User: The target is the ribosomal silencing factor RsfS from the Terrabacteria group: MSNQAKEMAQKIAEWIDEKKGKDIDVLNIENLSTIADYFVLASGTSTTQVQAIADHIEEKAEKFEEFSLLRKEGYREGRWILLDFNEVIVHVFHEEERDFYKLERLWQDAKNINLKRD
The starting design is a 68-residue minibinder: QRRRRRPASPEEVARALAAARFQLSLLKGTKSRRLKRAFIEWVEEIVADVLPEEDVEELIREVREADQ

Predicted starting complex, target first:
Amino acid sequence: MSNQAKEMAQKIAEWIDEKKGKDIDVLNIENLSTIADYFVLASGTSTTQVQAIADHIEEKAEKFEEFSLLRKEGYREGRWILLDFNEVIVHVFHEEERDFYKLERLWQDAKNINLKRD
Amino acid sequence: QRRRRRPASPEEVARALAAARFQLSLLKGTKSRRLKRAFIEWVEEIVADVLPEEDVEELIREVREADQ
């Protein structure tokens, strides 16, 4: 059910907020992708904070059976970390990479269901 | 006015290519022509400042072939 993926994405957004992640966007991509249902985008101000956000997400997700981490990329550099939870894709950026790549422009037709904006 | 990004390190190139390929994999099977066009524009306008021309051309070729 797509409601589970939405709830998963919303939980991840809250966990990111707990670690002071910024520019948190939750994008519904169900109508655009046949592979995944939601993106969660967030930024950190340092590579250390980006890594800490990703660590926090993984730690919190381990307590819930619906979260199965399939793939983690970019963790060592801490500039653009990908966490693939199958139906939910998480992108944690250093703020410089977020501003440069503007990934939300690529996915601009996605519905944004943000919990909170700064 | 807008400054172009300086030539990227090998690590930056590899990261950008892997990221672009991952976005392309999510587009696999999409029926949205707007999304495919947005991908091409995103690659040409942003990712191309990091990637060599041949990688950019390959990404564009791959999105066209993703209709298969």
Where does it sit?

Expert: Its first two helices and their connecting loop cover a largely hydrophobic surface. The target contributes strand residues F39, W80, L82 and H91, a loop around L32, and a helical stretch from F100 to W107, followed by Q108 and D109. Every structure and outcome here is a computed prediction, untested by experiment.

User: What do R15→Y and A38→M do to the binder?

Expert: The candidate is predicted to bind about the same, so the start remains the working design. In helix 1, position 15 trades salt bridges with target E77 and E97 for packing on E73, G74 and W80 and a hydrogen bond to W80's backbone. In helix 2, position 38 shifts from target L106 to Q108. Gains and losses may cancel.

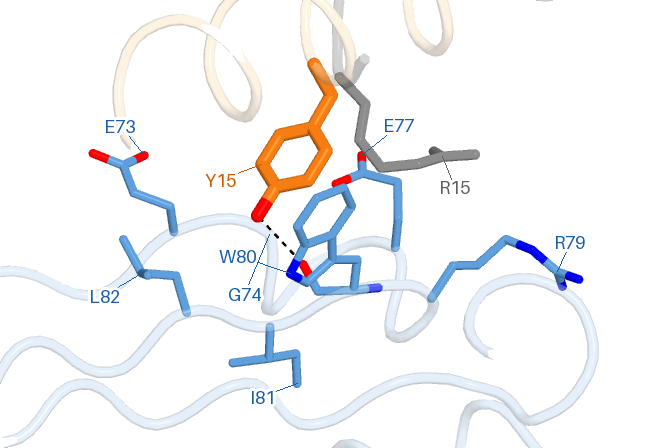
R15→Y near target E73, E77 and W80, with the old side chain gray, the new one orange and target residues blue. In every panel, a dashed line is a polar contact in that particular model; the discussion ignores those that don't recur across predictions.

User: What about E11→A with Q23→N?

Expert: This pair is predicted to bind worse and is dropped. A11 removes a like charge near target E77, which should be harmless. In helix 1, Q23 hydrogen-bonds to target H91 and W107, but the shorter asparagine loses H91 and the packing on L103. Lost reach is the likelier cause.

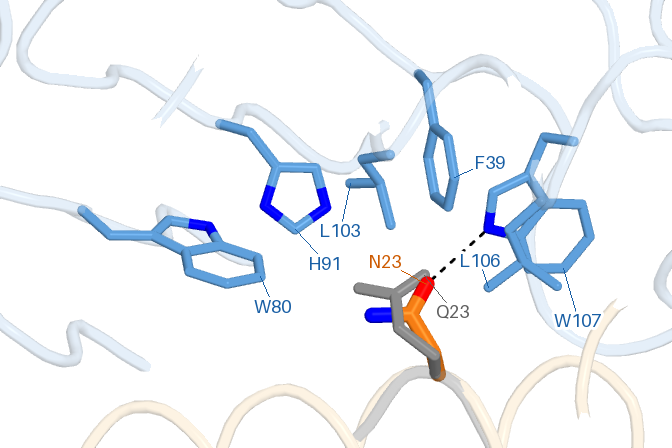
Q23→N among target H91, L103, L106 and W107.

User: And F39→T?

Expert: It is predicted to bind much worse. The binder's F39, in helix 2, rests against target L106, which threonine only grazes. Binder Q23 also loses target H91 and L103, suggesting that the large ring supports the surrounding interface.

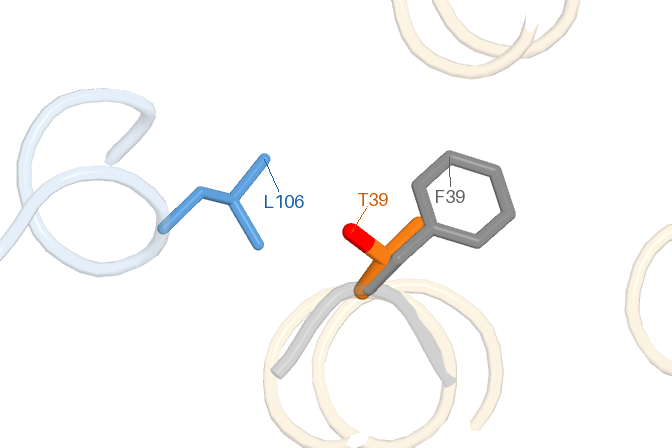
F39→T beside target L106.

User: How does A38→N fare?

Expert: This candidate is predicted to bind better and becomes the working design. Alanine touches only target L106. Asparagine keeps that contact, adds Q108 and hydrogen-bonds to D109, so a small amide seems to suit this polar rim.

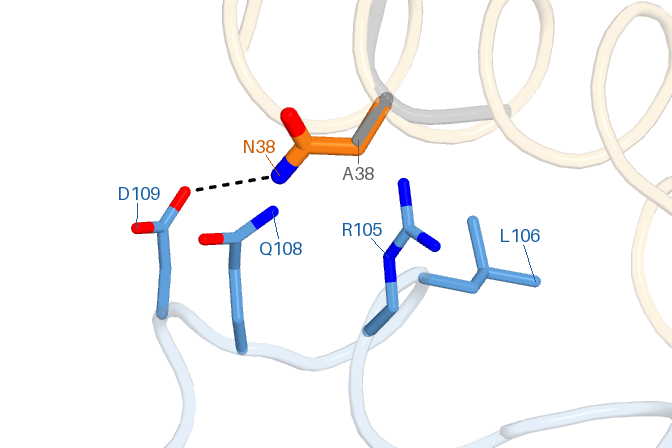
A38→N with target L106, Q108 and D109.

User: What happens with A19→N?

Expert: Predicted binding is essentially unchanged, and A19 stays. Both side chains lie against target W80 from helix 1, and the amide finds no hydrogen-bond partner on the target.

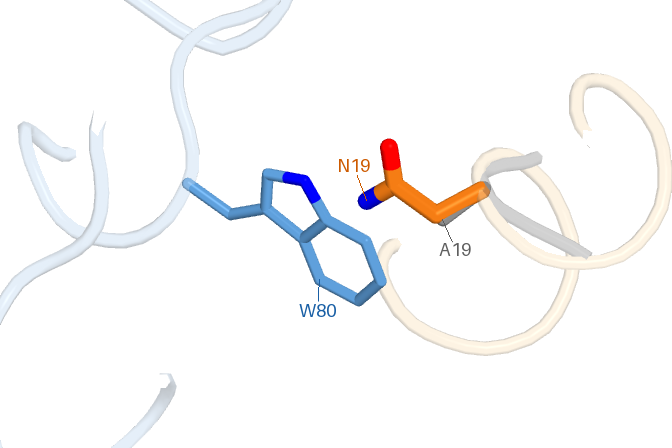
A19→N next to target W80.

User: Suppose R15→Y comes with W42→V?

Expert: The pair is predicted to bind much worse, with no reliable placement on the target. In the working design, R15 pairs with target E77, while W42 in helix 2 covers L103 and L106 and hydrogen-bonds to Y101's backbone. Valine offers neither that surface nor that donor. Since Y15 is tolerated in an earlier pairing, suspicion falls on losing the tryptophan.

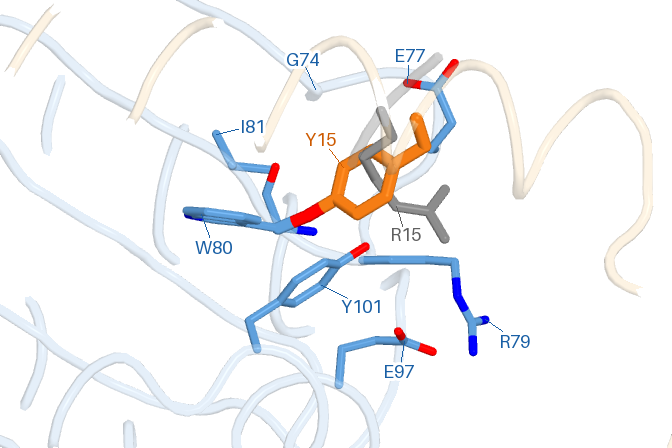
R15→Y near target E77, R79 and W80.

User: What about F22→H with A66→L?

Expert: Together they are predicted to bind better, and both join N38 in the working design. In helix 1, histidine retains the phenylalanine's packing on target R71, L82 and I89 and adds a hydrogen bond to D84. Position 66, near the binder's end, has no lasting target contact either way. The new bond is a plausible explanation, though neither edit is tested alone.

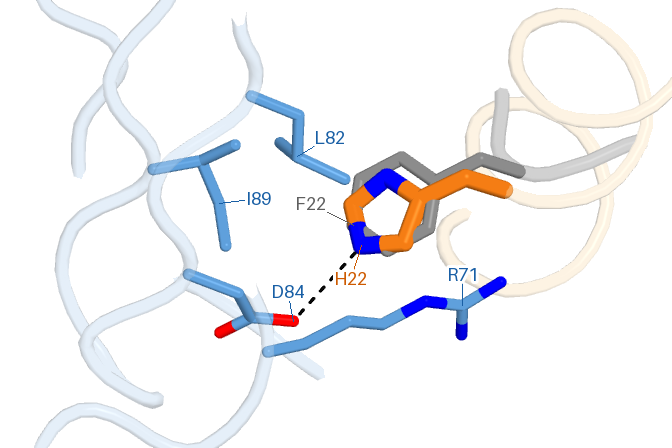
F22→H among target R71, L82, D84 and I89.

User: And L26→S?

Expert: It is predicted to bind far worse. This helix 1 leucine nestles among target I35, F39 and W107. Serine keeps the backbone hydrogen bond to target S33 but loses I35, and binder H22 loses R71, D84 and I89. A small polar group probably underfills this hydrophobic patch.

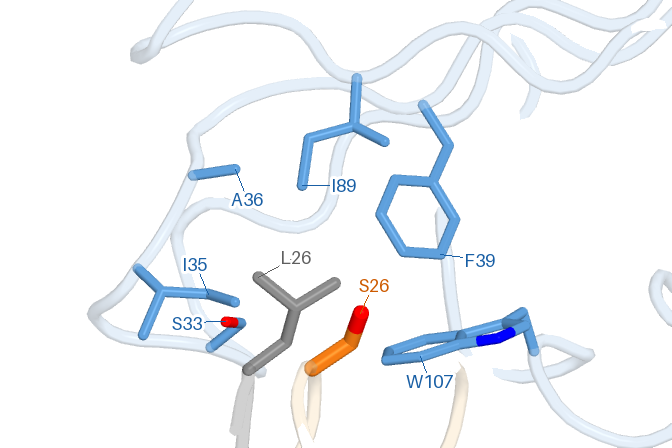
L26→S near target S33, I35, F39 and W107.

User: How about L27→Q with S32→A?

Expert: This candidate is predicted to bind much worse, and its position on the target becomes uncertain. L27, at the end of helix 1, leans on target W107, while the binder's loop residue S32 just brushes target L32. Either a polar group against the tryptophan or a disturbed loop could be responsible.

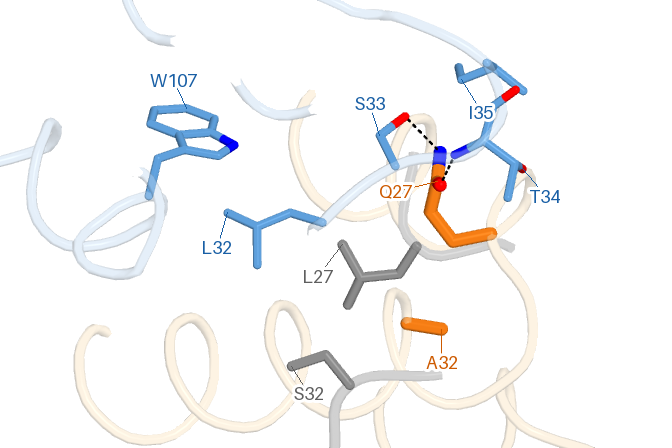
L27→Q and S32→A near target L32, I35 and W107.

User: What does A18→I do?

Expert: It is predicted to bind about equally well and is not kept. Isoleucine reaches from helix 1 to target E73, which alanine hardly meets, but hydrophobic bulk against a charged side chain seems to earn little.

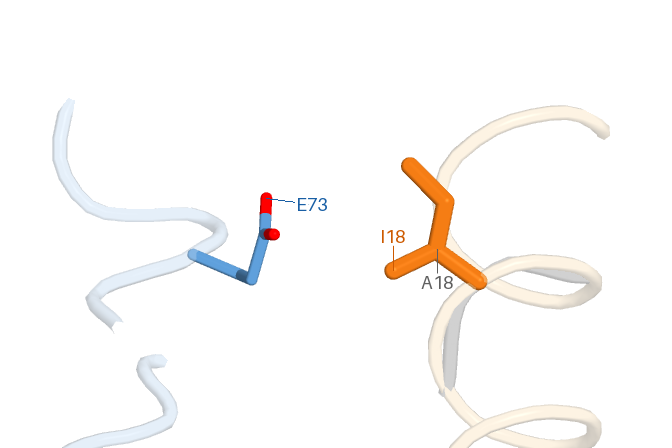
A18→I beside target E73.

User: And R5→K with A19→N?

Expert: Predicted binding stays level, so neither is adopted. Position 5, in the opening loop, has no persistent target contact with either residue, and N19 rests on target W80 as alanine does. Binder R6 gains contacts with target E97 and F100 but also nears the like-charged R79.

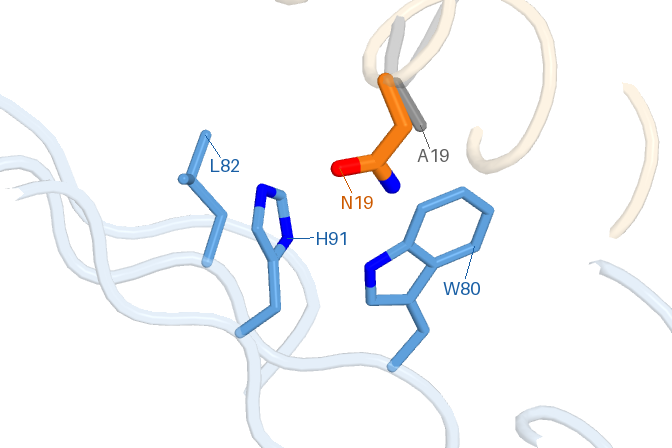
A19→N with target W80, L82 and H91.

User: What if R5→K is paired with E11→A?

Expert: The candidate is again predicted to bind about the same and is set aside. Neither K5 nor A11 holds onto the target, and E11 only skims target E77. This tolerance of A11 points further toward Q23→N as the cause of the earlier loss.

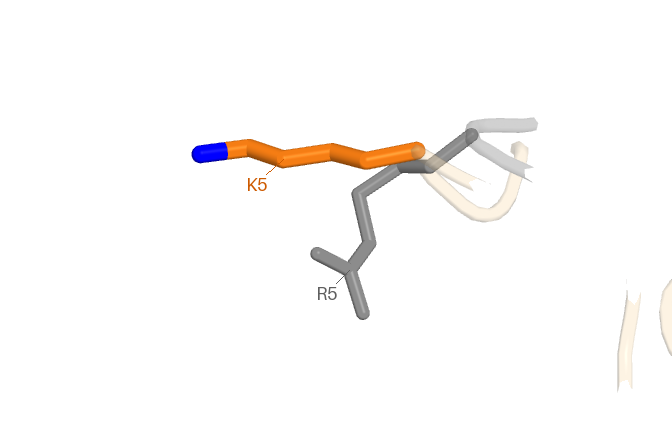
R5→K, with no target residue close enough to be drawn.

User: How do A18→V and Q23→R fare?

Expert: They are predicted to bind much worse, leaving no trustworthy bound arrangement. A18 scarcely touches target E73, and isoleucine is tolerated there, so arginine is the stronger suspect. Q23 fits among target F39, L103 and L106 while bonding to H91 and W107, a space probably ill suited to a longer, charged side chain.

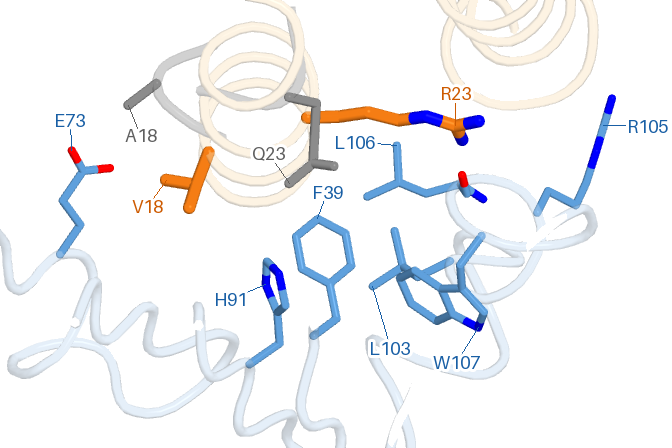
Q23→R and A18→V near target E73, H91, L106 and W107.

User: What about A19→N alone, now that H22 is present?

Expert: It is predicted to bind no better or worse, and alanine remains. The position still contacts only target W80, apparently accepting either small residue.

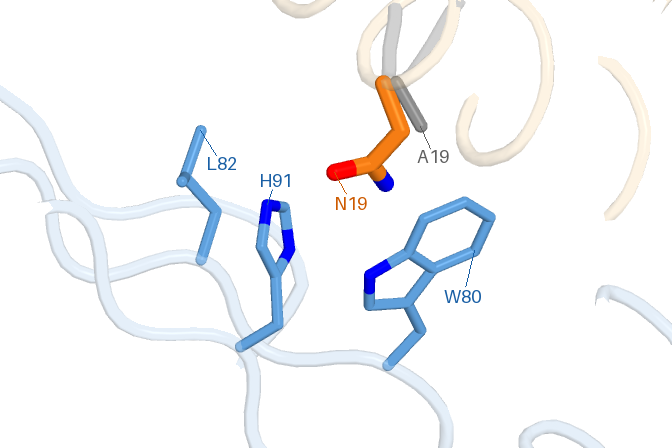
A19→N near target W80, L82 and H91.

User: And R34→L with L35→A?

Expert: This helix 2 pair is predicted to bind worse. L34 touches target D109 but cannot form arginine's salt bridge, and A35 keeps target L32 while losing W107. Binder Q23 also loses its bond to target H91. Both the missing charge and the reduced packing could contribute.

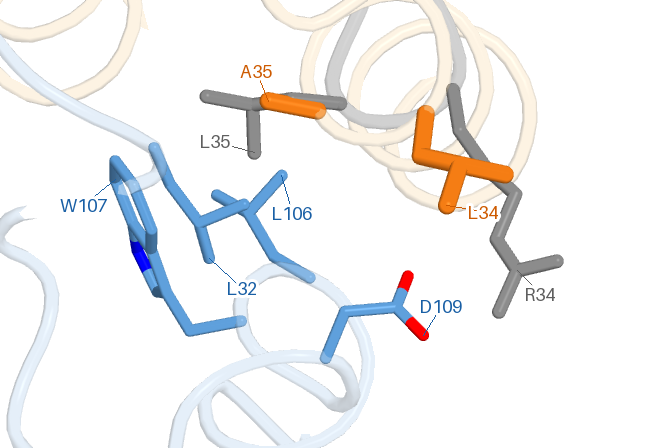
L35→A and R34→L with target L32, W107 and D109.

User: What comes of T30→I with S32→G?

Expert: The candidate is predicted to bind far worse. In the binder's connecting loop, T30 hydrogen-bonds to the backbone of target L32, whereas isoleucine merely packs against L32 and S33. G32 loses serine's faint contact and may loosen the loop. Binder H22 and Q23 also lose their bonds to target D84 and H91, suggesting a wider shift.

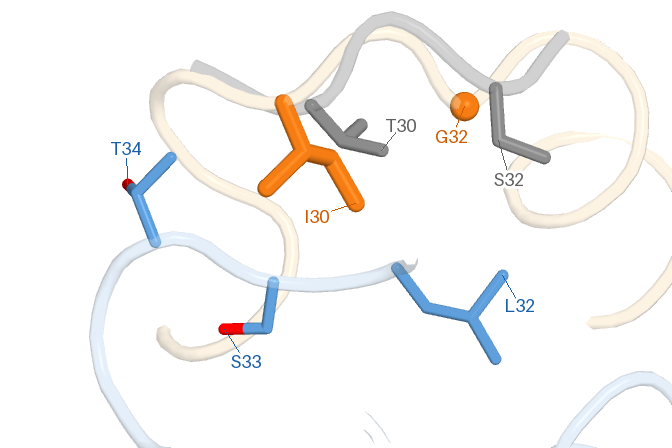
T30→I and S32→G beside target L32, S33 and T34.

User: How about F39→K?

Expert: It is predicted to bind much worse, and no convincing complex emerges. Lysine puts a charge where the ring meets target L106. Taken with threonine, this suggests that the position needs hydrophobic bulk.

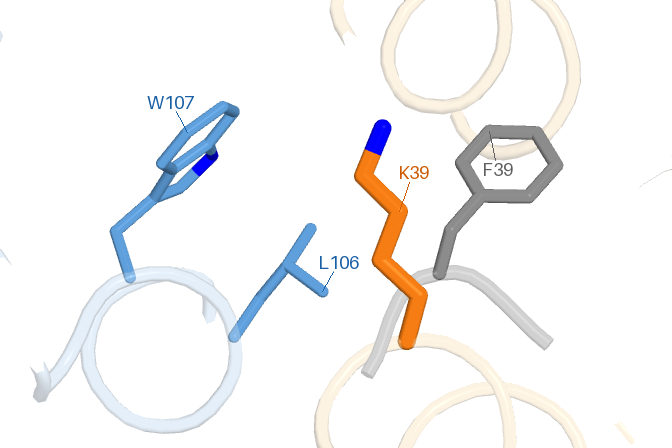
F39→K near target L106 and W107.

User: And I60→V?

Expert: Predicted binding hardly moves, and I60 stays. Neither residue, in helix 3, makes a sustained target contact.

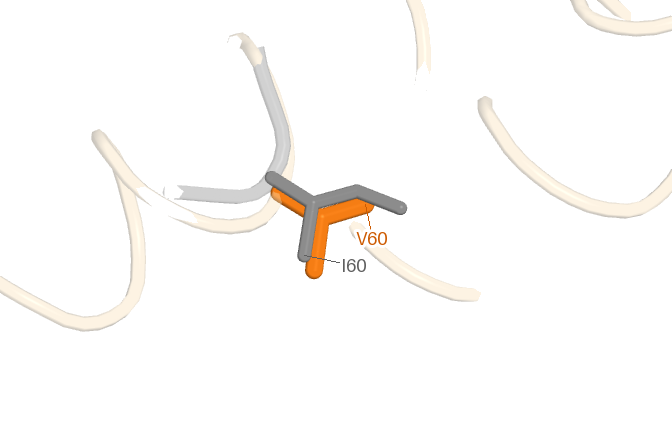
I60→V, with no target residue near enough to be shown.

User: What do R34→S and L35→Y do?

Expert: They are predicted to bind much worse. S34 gives up the salt bridge to target D109. Y35 keeps target L32 and W107, adds L106 and D109, and hydrogen-bonds to the backbone of D109 and A110, while binder H22 loses its bond to target D84. The extra contacts do not rescue the pair, perhaps because the salt bridge matters more or tyrosine displaces the binder.

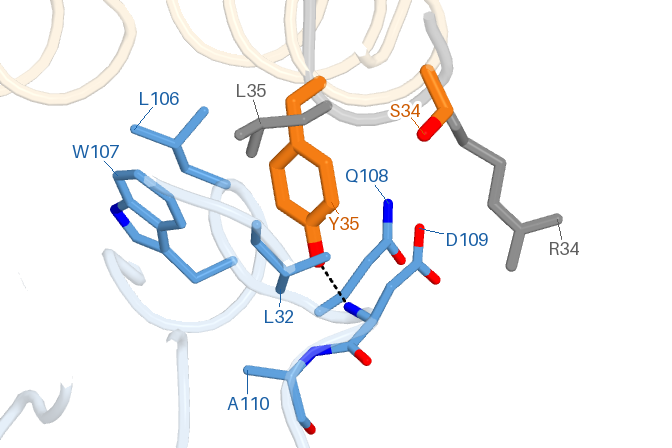
L35→Y and R34→S among target L32, W107, D109 and A110.

User: Which design comes out best overall?

Expert: The working design carrying F22→H, A38→N and A66→L is predicted to bind better than the start, with a confidently modelled interface.

Its sequence is: QRRRRRPASPEEVARALAAARHQLSLLKGTKSRRLKRNFIEWVEEIVADVLPEEDVEELIREVRELDQ

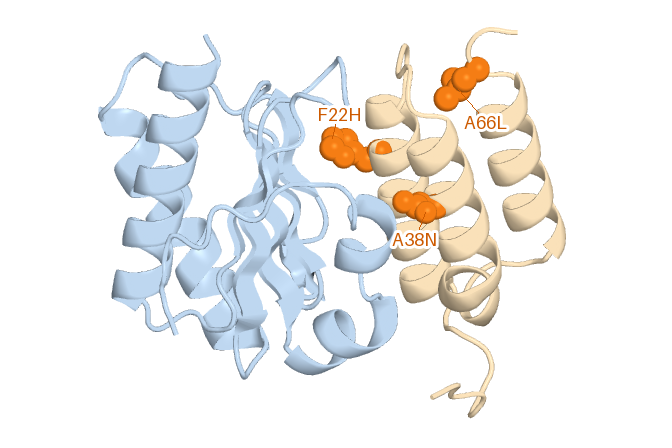
The final complex, with the target pale blue, the binder pale orange and side chains that differ from the start as orange spheres.

User: What does this target want from a binder?

Expert: The predictions favor large hydrophobic side chains at the centre: binder L26 against target I35, F39 and W107, and binder F39 against L106. Paired edits suggest the same for binder W42, L27 and L35 over target L103, L106 and W107.

They also favor polar groups that reach a partner. Binder Q23 spans target H91 and W107, N38 bonds to Q108 and D109, H22 to D84, R34 pairs with D109, and T30 holds the backbone of L32. Of these, only N38 is supported by an edit made alone.

Binder positions 5, 11, 18, 19 and 60 tolerate the edits tried without predicted gain. The predictions argue against shrinking the central hydrophobic residues or making them polar, changing the length or charge of Q23, and giving up the hydrogen bond at T30 or the salt bridge at R34, even for added packing.